# Minibinder design against an Actinomycetes DNA repair methyltransferase

This site asks a binder to cover exposed hydrophobic side chains while accommodating the charges and polar loop backbone beside them. It lies on a methylated-DNA--[protein]-cysteine S-methyltransferase from Actinomycetes, and the sequence used may be one domain of that protein. All structures and binding outcomes here come from computation, and none is measured.

Target sequence: MAQAIGADAERRGEHIYVAPARILAQTERELDEYFRGRRTDFEVPLDPDGTDFQLAVWDYLKTVPYGYTVTYGEISRMVGPGAPAQAVGQAVGHNKIAIIIPCHRVLGAGGKLTGYAGGLDRKRWLLDREEPKDIRSGRLF

Starting binder, 63 residues: MTEEEKLELFEALFKYYSKDDLAVFIAEDIFNVAVTVVKFSKKEEKELMKEFEEFYKKKKEEQ

Predicted complex (target, then binder):
């Protein structure tokens, strides 16, 4: 098997460059682990493009733990004074990396699923998978 | 993105894309990570998707 070409510490411009092959291999591994029930958090480094507001929202989303949810209003209060929940919703909807940046963990008031870039069926799938088993299926331990 | 890296991406996508909708969802996240990390333009992203579609068809015919 060929070694990952981008494993060296080579720097390119203002960002620490990590070769795409290495990140892609990590992405596949972490997603596989997640869906097999062996991973709850993602470590793959991402550098998405976005407005400062979008980046703040996505950075906050990455802190929402597996099995937990937040509301658009809670994100609004945490990422920027005066930002309406609707603006947060638009930023959440612009997230392209829908599993790894966990926008499925964001709910509307009263626990409504409201929207999801990948569709509500996929959002429900992810939420069902992440729901603490001791609540749904009895004792998890 | 090198041709070797592109082939690795396509093999990863193929592993998931040929299955059910959940697997397609996984493949979409893998694809979008590639687009994000490499910083593809929208035109480059479309070209990459077309290349994958051709890879997919060729690989399916070999299976």
């Amino acid at each position: 098997m060929a070694q990952a070409i981008g494993a060296d510490a080579e720097r390119r411009g203002e960002h620490i460059y990590v070769a795409p092959a290495r990140i892609l291999a990590q992405t596949e591994r972490e997603l596989d682990e997640y869906f097999r029930g062996r991973r709850t958090d993602f470590e793959v480094p991402l550098d998405p493009d976005g407005t400062d507001f979008q980046l703040a929202v996505w950075d906050y989303l990455k802190t929402v733990p597996y099995g937990y949810t937040v509301t658009y209003g809670e994100i609004s209060r945490m990422v920027g004074p005066g930002a309406p929940a609707q603006a947060v919703g638009q930023a959440v909807g612009h997230n392209k990396i829908a599993i790894i940046i966990p926008c499925h963990r964001v709910l509307g008031a009263g626990g409504k699923l409201t929207g999801y870039a990948g569709g509500l069926d996929r959002k429900r799938w992810l939420l069902d998978r992440e729901e603490p088993k001791d609540i749904r299926s009895g004792r998890l331990f | 993105m090198t041709e070797e890296e592109k082939l690795e991406l396509f093999e990863a996508l193929f592993k998931y894309y040929s299955k059910d909708d959940l697997a397609v969802f996984i493949a979409e996240d893998i694809f979008n990570v590639a687009v994000t990390v490499v910083k593809f333009s929208k035109k480059e992203e479309k070209e990459l998707m077309k290349e994958f579609e051709e890879f997919y068809k060729k690989k399916k015919e070999e299976q």

The binder has three helices, with helix 2 lying along the site and helix 1 beside it. In each round a script makes substitutions in the template, meaning the best design so far, and the variant is compared with that template.

Round 1. E4F/K39L changes binder Glu4, a helix 1 residue with no steady contact, and loop residue Lys39, which forms salt bridges with target Asp47 and Asp49 and hydrogen-bonds to the Asp47 backbone. Predicted affinity decreases sharply, and the template stays. The variant cannot be placed reliably on the target, so contacts do not reveal which substitution is responsible.

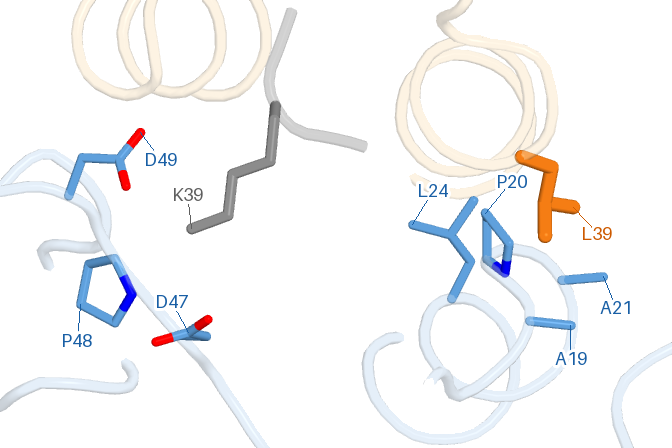
K39L overlaid on the template's pose near target Asp47 and Asp49, with the old side chain gray, the new one orange and target residues blue. The close-ups each come from a single predicted structure, whose polar contacts are dashed; the text counts only contacts that most of the models share.

Round 2. A12H/D29Y replaces binder Ala12, which grazes target Glu28, and binder Asp29 in helix 2, which hydrogen-bonds to the backbone of target Ala98, Ile99 and Ile100. Predicted affinity is far lower, and both are discarded. No dependable pose emerges. A tyrosine probably cannot reproduce the hydrogen bonds of a compact carboxylate, although the histidine may contribute.

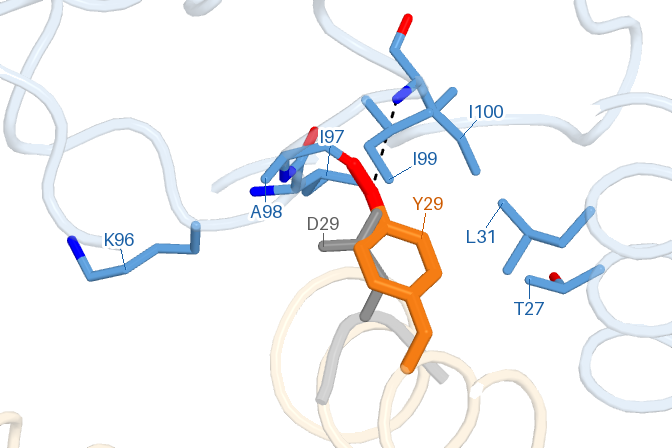
D29Y beside target residues Lys96 to Ile100.

Round 3. L22M/F25L alters the early part of helix 2. Binder Leu22 rests on target Phe35 and Trp125, and binder Phe25 on target Ala98, Ile99, Tyr116, Arg122 and Leu126. Predicted affinity increases, making this the template. Met22 now meets target Arg122 and Trp125, and Leu25 meets target Ile99, Arg122 and Leu126. Target Arg122 gains a backbone hydrogen bond with binder Asp21 and loses its salt bridge to binder Glu28. A flexible chain and a smaller one may together fit better around the arginine.

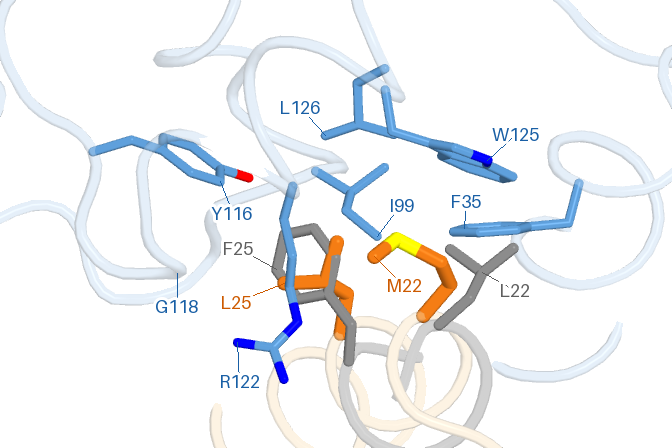
F25L and L22M with target Phe35, Ile99, Arg122 and Trp125.

Round 4. L9Y/D29F puts aromatic rings at binder Leu9, which touches target Leu24, and binder Asp29, which bonds to the backbone of target Ala98 to Ile100. A large decrease in predicted affinity leaves the template in place. The variant has no trustworthy pose. Phenylalanine's inability to accept those hydrogen bonds is a plausible cause.

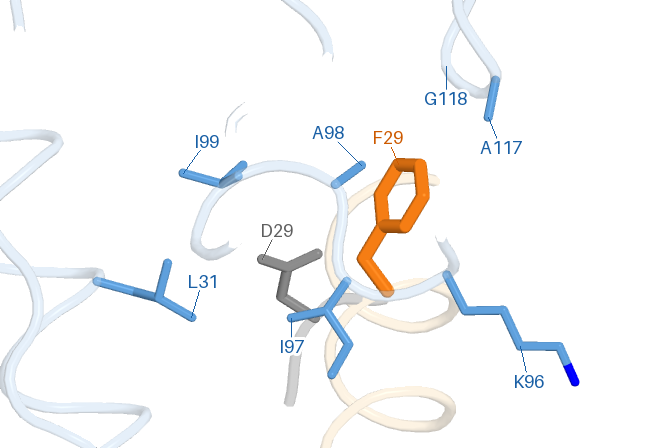
D29F overlaid on the template's pose near target Leu31, Ile97, Ala98 and Ile99.

Round 5. I26F/I30T changes two helix 2 isoleucines, Ile26 against target Leu31 and Phe35, and Ile30 against target Glu28. Predicted affinity is much lower, and neither is kept. The binding geometry is uncertain, but the ring may crowd the target helix while threonine offers it less nonpolar surface.

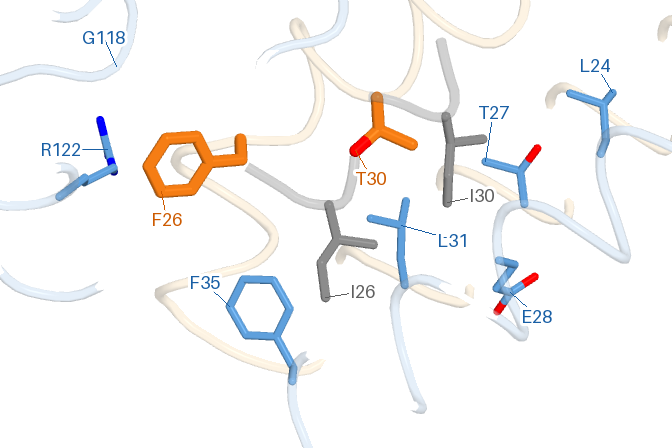
I26F and I30T overlaid on the template's pose near target Glu28, Leu31 and Phe35.

Round 6. E5D/A34V shortens binder Glu5, which touches target Ala21, and enlarges binder Ala34, which touches target Leu24. Predicted affinity is higher, and both enter the template. Binder Asp5 and Met1 now reach target Pro20, and Val34 stays on target Leu24, though binder Lys39 loses its backbone hydrogen bond. Valine may fill the space more snugly, but the two effects cannot be separated.

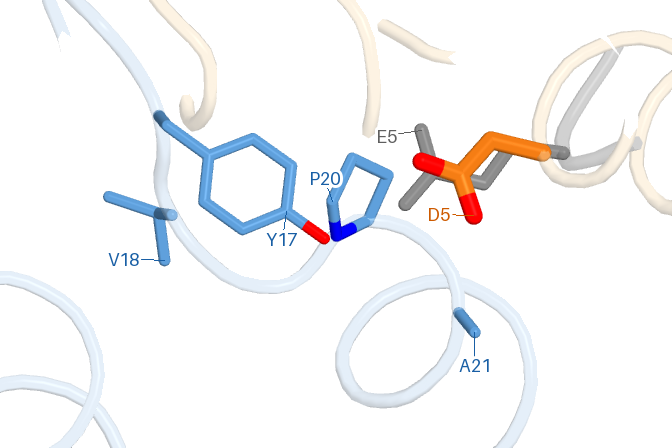
E5D near target Pro20 and Ala21.

Round 7. A12V/V37N changes binder Ala12, in glancing contact with target Leu24 and Glu28, and binder Val37, which lies against target Val18, Ile23 and Leu46. Predicted affinity increases, and the pair is carried forward. Val12 settles onto target Leu24 and Glu28, and binder Tyr16 gains a hydrogen bond to that glutamate. Asn37 still touches target Ile23 and bonds to the backbone of target Pro45. Closer packing and the added hydrogen bonds could both help.

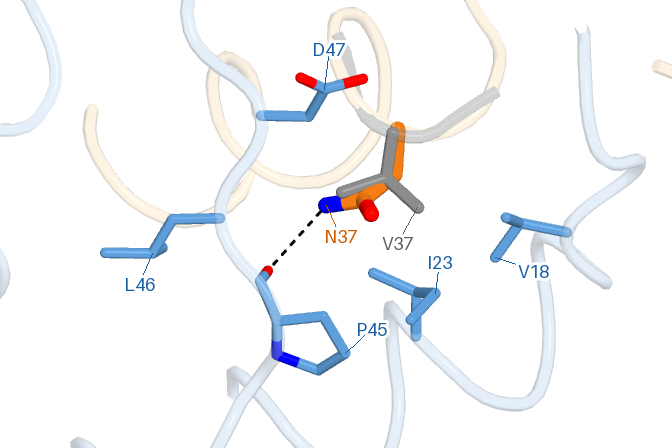
V37N with target Ile23, Pro45 and Leu46.

Round 8. D5M/V33W replaces binder Asp5, on target Pro20, and binder Val33, which sits among target Thr27, Leu46 and Ile97. Predicted affinity decreases greatly, so the template stands. Met5 adds a contact with target Tyr17, while Trp33 lies against target Ile23, Thr27 and Val44 and bonds to the Pro45 backbone. Binder Met1, Val12 and Leu25 each lose a contact, suggesting that the bulky indole disturbs packing elsewhere.

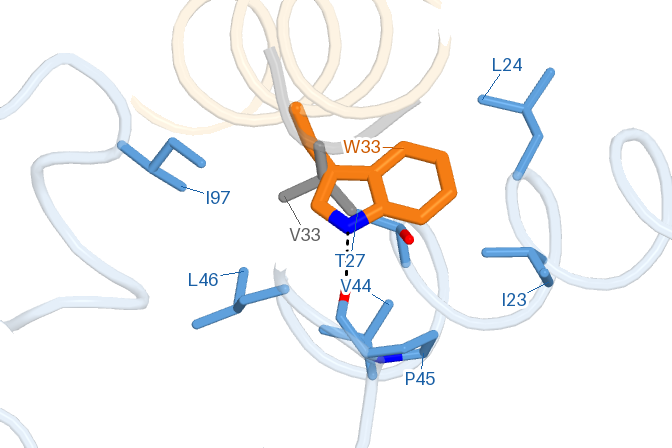
V33W among target Ile23, Thr27, Val44, Leu46 and Ile97.

Round 9. K39G/E44Q changes binder Lys39, which at this stage touches target His15 and pairs with target Asp47, and binder Glu44 in helix 3, which has no steady partner. Predicted affinity is essentially unchanged, and the template is retained. Neither new residue holds a contact, so the salt bridge appears dispensable, perhaps because water competes for both charges.

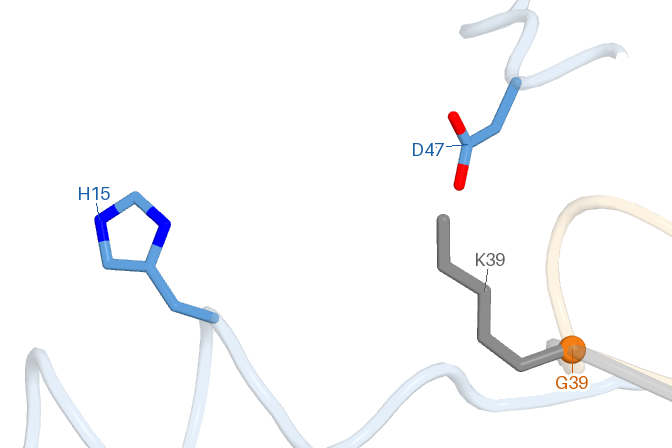
K39G near target His15 and Asp47.

Round 10. E8R/T36L alters binder Glu8, which brushes target Ala21 and Leu24, and binder Thr36, which rests on target Pro48. Predicted affinity is lower, and the pair is dropped. Arg8 lies against target Ala21 and Leu24, and Leu36 against target Asp47, Pro48 and Ile97. These added contacts do not explain the decrease.

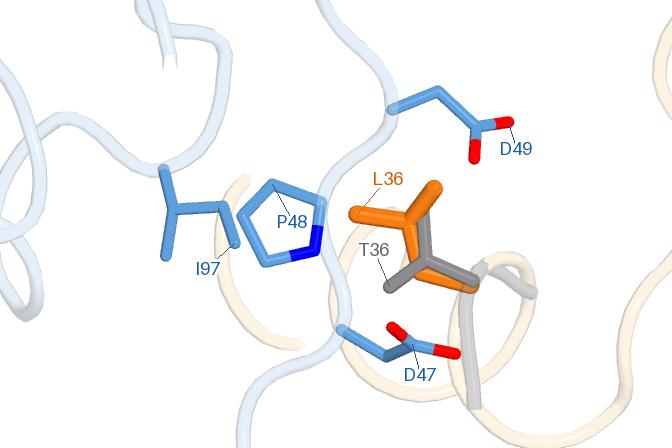
T36L with target Asp47, Pro48 and Ile97.

Round 11. V12I/V34F enlarges two binder valines that both touch target Leu24, with Val12 also on target Glu28. Predicted affinity decreases steeply, and the template is kept. Phe34 meets target Pro20 and Leu24, but Ile12 holds no contact, and binder Met1, Asp5 and Lys15 lose interactions. The ring may push helix 1 away from the target.

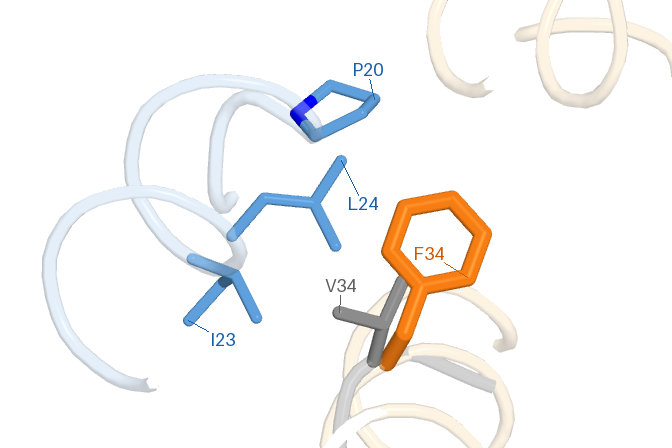
V34F near target Pro20, Ile23 and Leu24.

Round 12. D21F/N37Q replaces binder Asp21, which has a backbone hydrogen bond to target Arg122, and binder Asn37, which touches target Ile23 and bonds to the Pro45 backbone. Predicted affinity is far lower, and neither is adopted. Both hydrogen bonds persist, and Phe21 lies against target Asp121, Arg122 and Trp125, so the contacts offer no clear explanation. Removing a negative charge near the arginine is one possible cost.

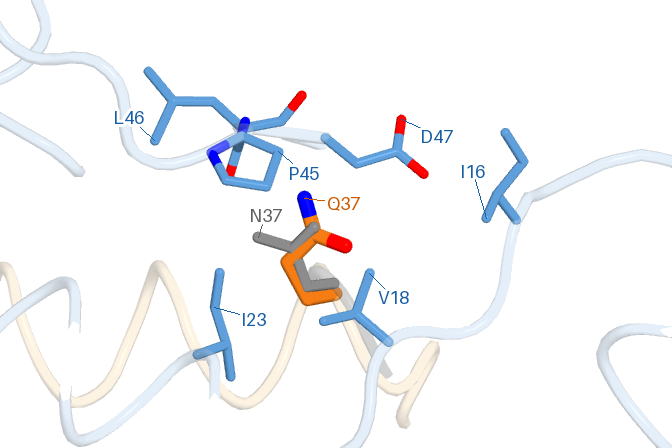
N37Q with target Ile23 and Pro45.

Round 13. Y16E/D29E changes binder Tyr16, hydrogen-bonded to target Glu28, and lengthens binder Asp29, bonded to the backbone of target Ala98 to Ile100. Predicted affinity decreases by a wide margin, and the template remains. The binder shifts, Glu16 has no steady contact, and Glu29 leaves the loop to pair with target Arg122. The loop seems to need aspartate's length as well as its charge, and target Glu28 may also repel binder Glu16.

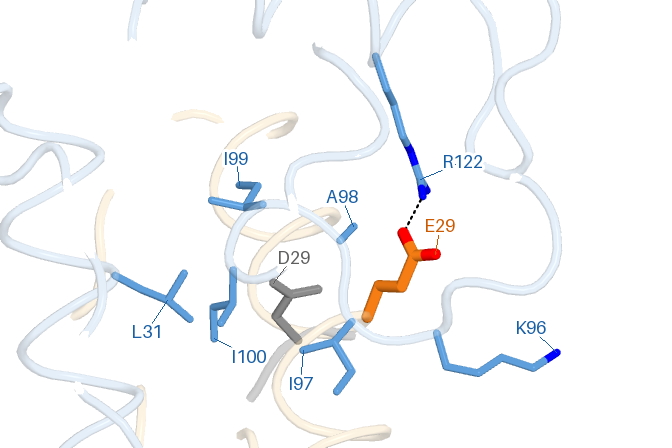
D29E with target Ala98, Ile99, Ile100 and Arg122.

Round 14. Y16K/V33A swaps binder Tyr16, on target Glu28, and shortens binder Val33, among target Thr27, Leu46 and Ile97. With predicted affinity much lower, the variant is set aside. In an altered pose, Lys16 forms a salt bridge with target Glu28 while binder Lys15 loses its own, and Ala33 only skims target Lys96 and Ile97. One ion pair apparently just replaces another while hydrophobic packing is lost.

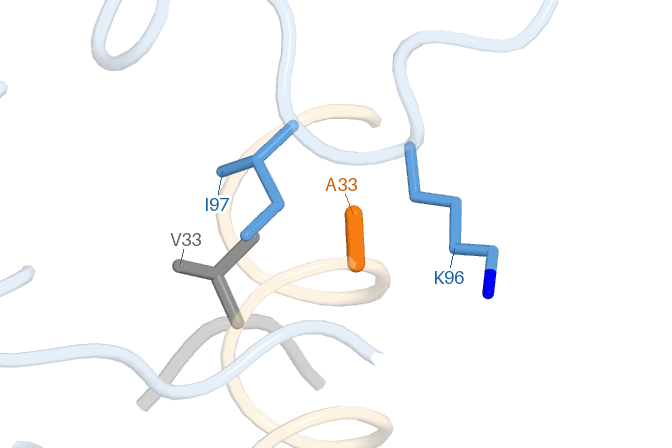
V33A near target Lys96 and Ile97, with the old binder overlaid on the new pose.

Round 15. A23G/E28M changes two helix 2 residues: binder Ala23, with no steady contact, and binder Glu28, which grazes target Lys96. Predicted affinity increases, and this becomes the template. Gly23 and Met28 touch the target no more than their predecessors, although binder Leu25 gains target Gly118 and binder Ile26 loses target Leu31. Direct contacts leave the increase unexplained.

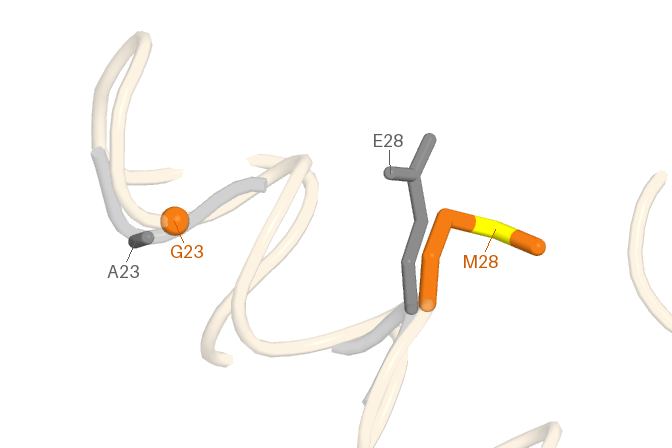
E28M and A23G, with no target residue close enough to draw.

Round 16. E8A/T36G trims binder Glu8, now against target Leu24, and binder Thr36, on target Pro48. Predicted affinity decreases sharply, and both are discarded. Ala8 holds no contact, Gly36 just brushes target Asp47, and binder Asp5 and Val12 lose their packing as the pose moves. Glycine may loosen the end of helix 2 as well as removing its support on the proline.

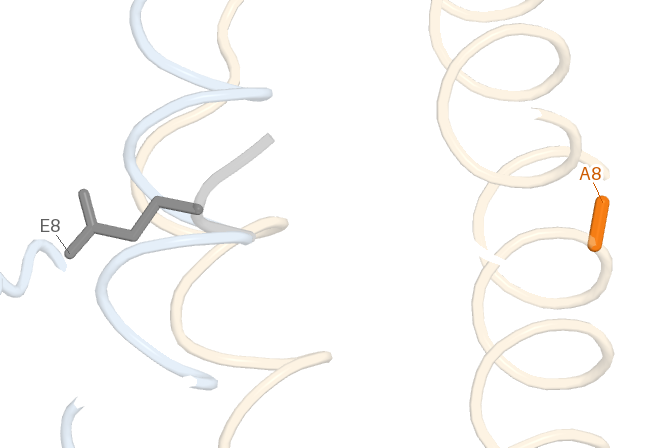
E8A with the old binder overlaid on the new pose and no target residue close enough to draw.

Round 17. Y16K/V24P replaces binder Tyr16, bonded to target Glu28, and binder Val24, in slight contact with target Arg122. Predicted affinity is far lower, leaving the template as it is. Lys16 pairs with target Glu28 and Pro24 remains marginal, but the binder moves and helix 1 loses contacts with target Pro20 and Leu24. Proline may distort helix 2, and losing the tyrosine could also matter.

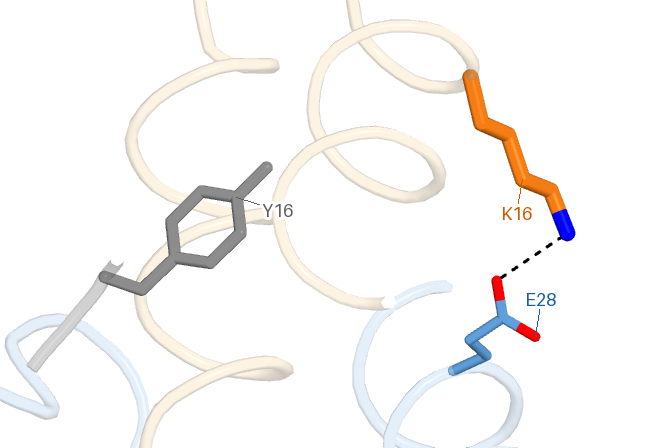
Y16K near target Glu28, with the old binder overlaid on the new pose.

Round 18. E8A/V38A shortens binder Glu8, on target Leu24, and binder Val38, on target Pro20. Predicted affinity stays about level, and the template is retained. Ala8 scarcely reaches target Leu24 and Ala38 has no steady contact, so both positions seem peripheral. Tolerance of E8A here points to T36G as the likelier cause in round 16.

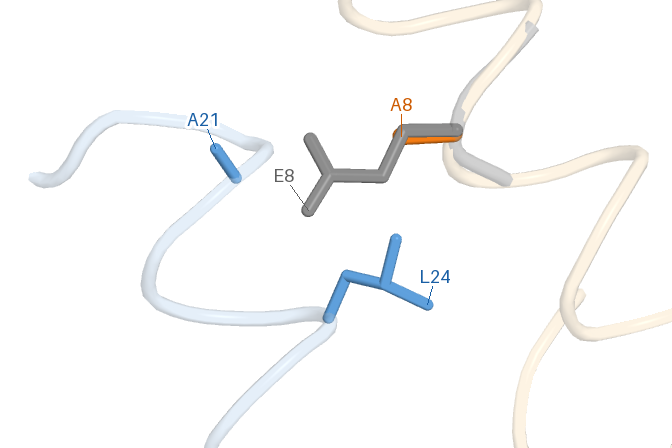
E8A near target Ala21 and Leu24.

Round 19. E45K/E61A changes helix 3, where binder Glu45 lies near the like charge of target Asp49 and binder Glu61 has no steady contact. Predicted affinity is about the same, and neither is carried forward. Lys45 forms a salt bridge with target Asp49, while Ala61 stays out of contact. As in round 9, charge pairing with this loop seems to matter little.

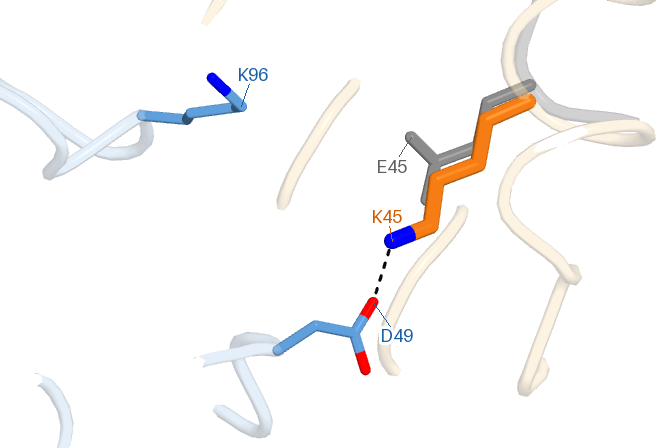
E45K near target Asp49 and Lys96.

The best design overall is the round 15 template, carrying E5D/A12V/L22M/A23G/F25L/E28M/A34V/V37N. Its predicted affinity is far higher than the starting binder's, and its interface is modelled with confidence.

Final sequence: MTEEDKLELFEVLFKYYSKDDMGVLIAMDIFNVVVTNVKFSKKEEKELMKEFEEFYKKKKEEQ

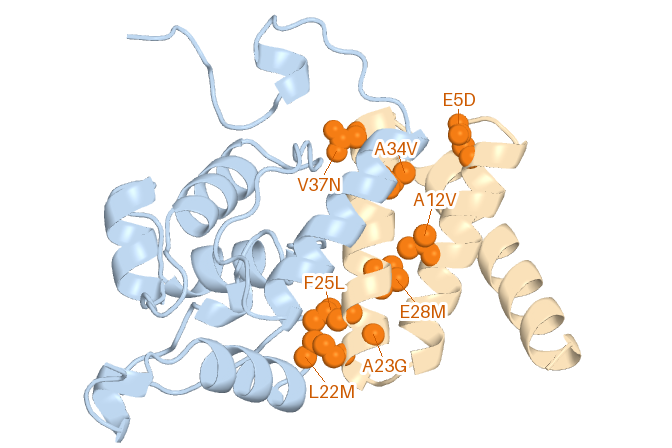
The final complex, with the target pale blue, the binder pale orange and side chains that differ from the start as orange spheres.

The predictions favor a binder with Asp29 hydrogen-bonded to the backbone of target Ala98 to Ile100, flanked by medium-sized nonpolar side chains. Binder Met22, Leu25 and Ile26 cover the region around target Phe35 and Arg122, binder Ile30 and Val33 meet target Thr27, and binder Val12 and Val34 share target Leu24. The favored polar residues are binder Lys15 and Tyr16 at target Glu28, binder Thr36 on target Pro48, and binder Asn37 at the backbone of target Pro45. Because substitutions come in pairs, these individual preferences are inferences.

The predictions disfavor variants that replace binder Asp29, even with glutamate, or that put aromatic rings at binder positions 26, 33 or 34. They also disfavor those with alanine at 33, glycine at 36 or proline at 24, although glycine at 23 is accepted. Salt bridges to target Asp47 and Asp49 appear to add little predicted affinity compared with well-sized packing and hydrogen bonds to the target's backbone.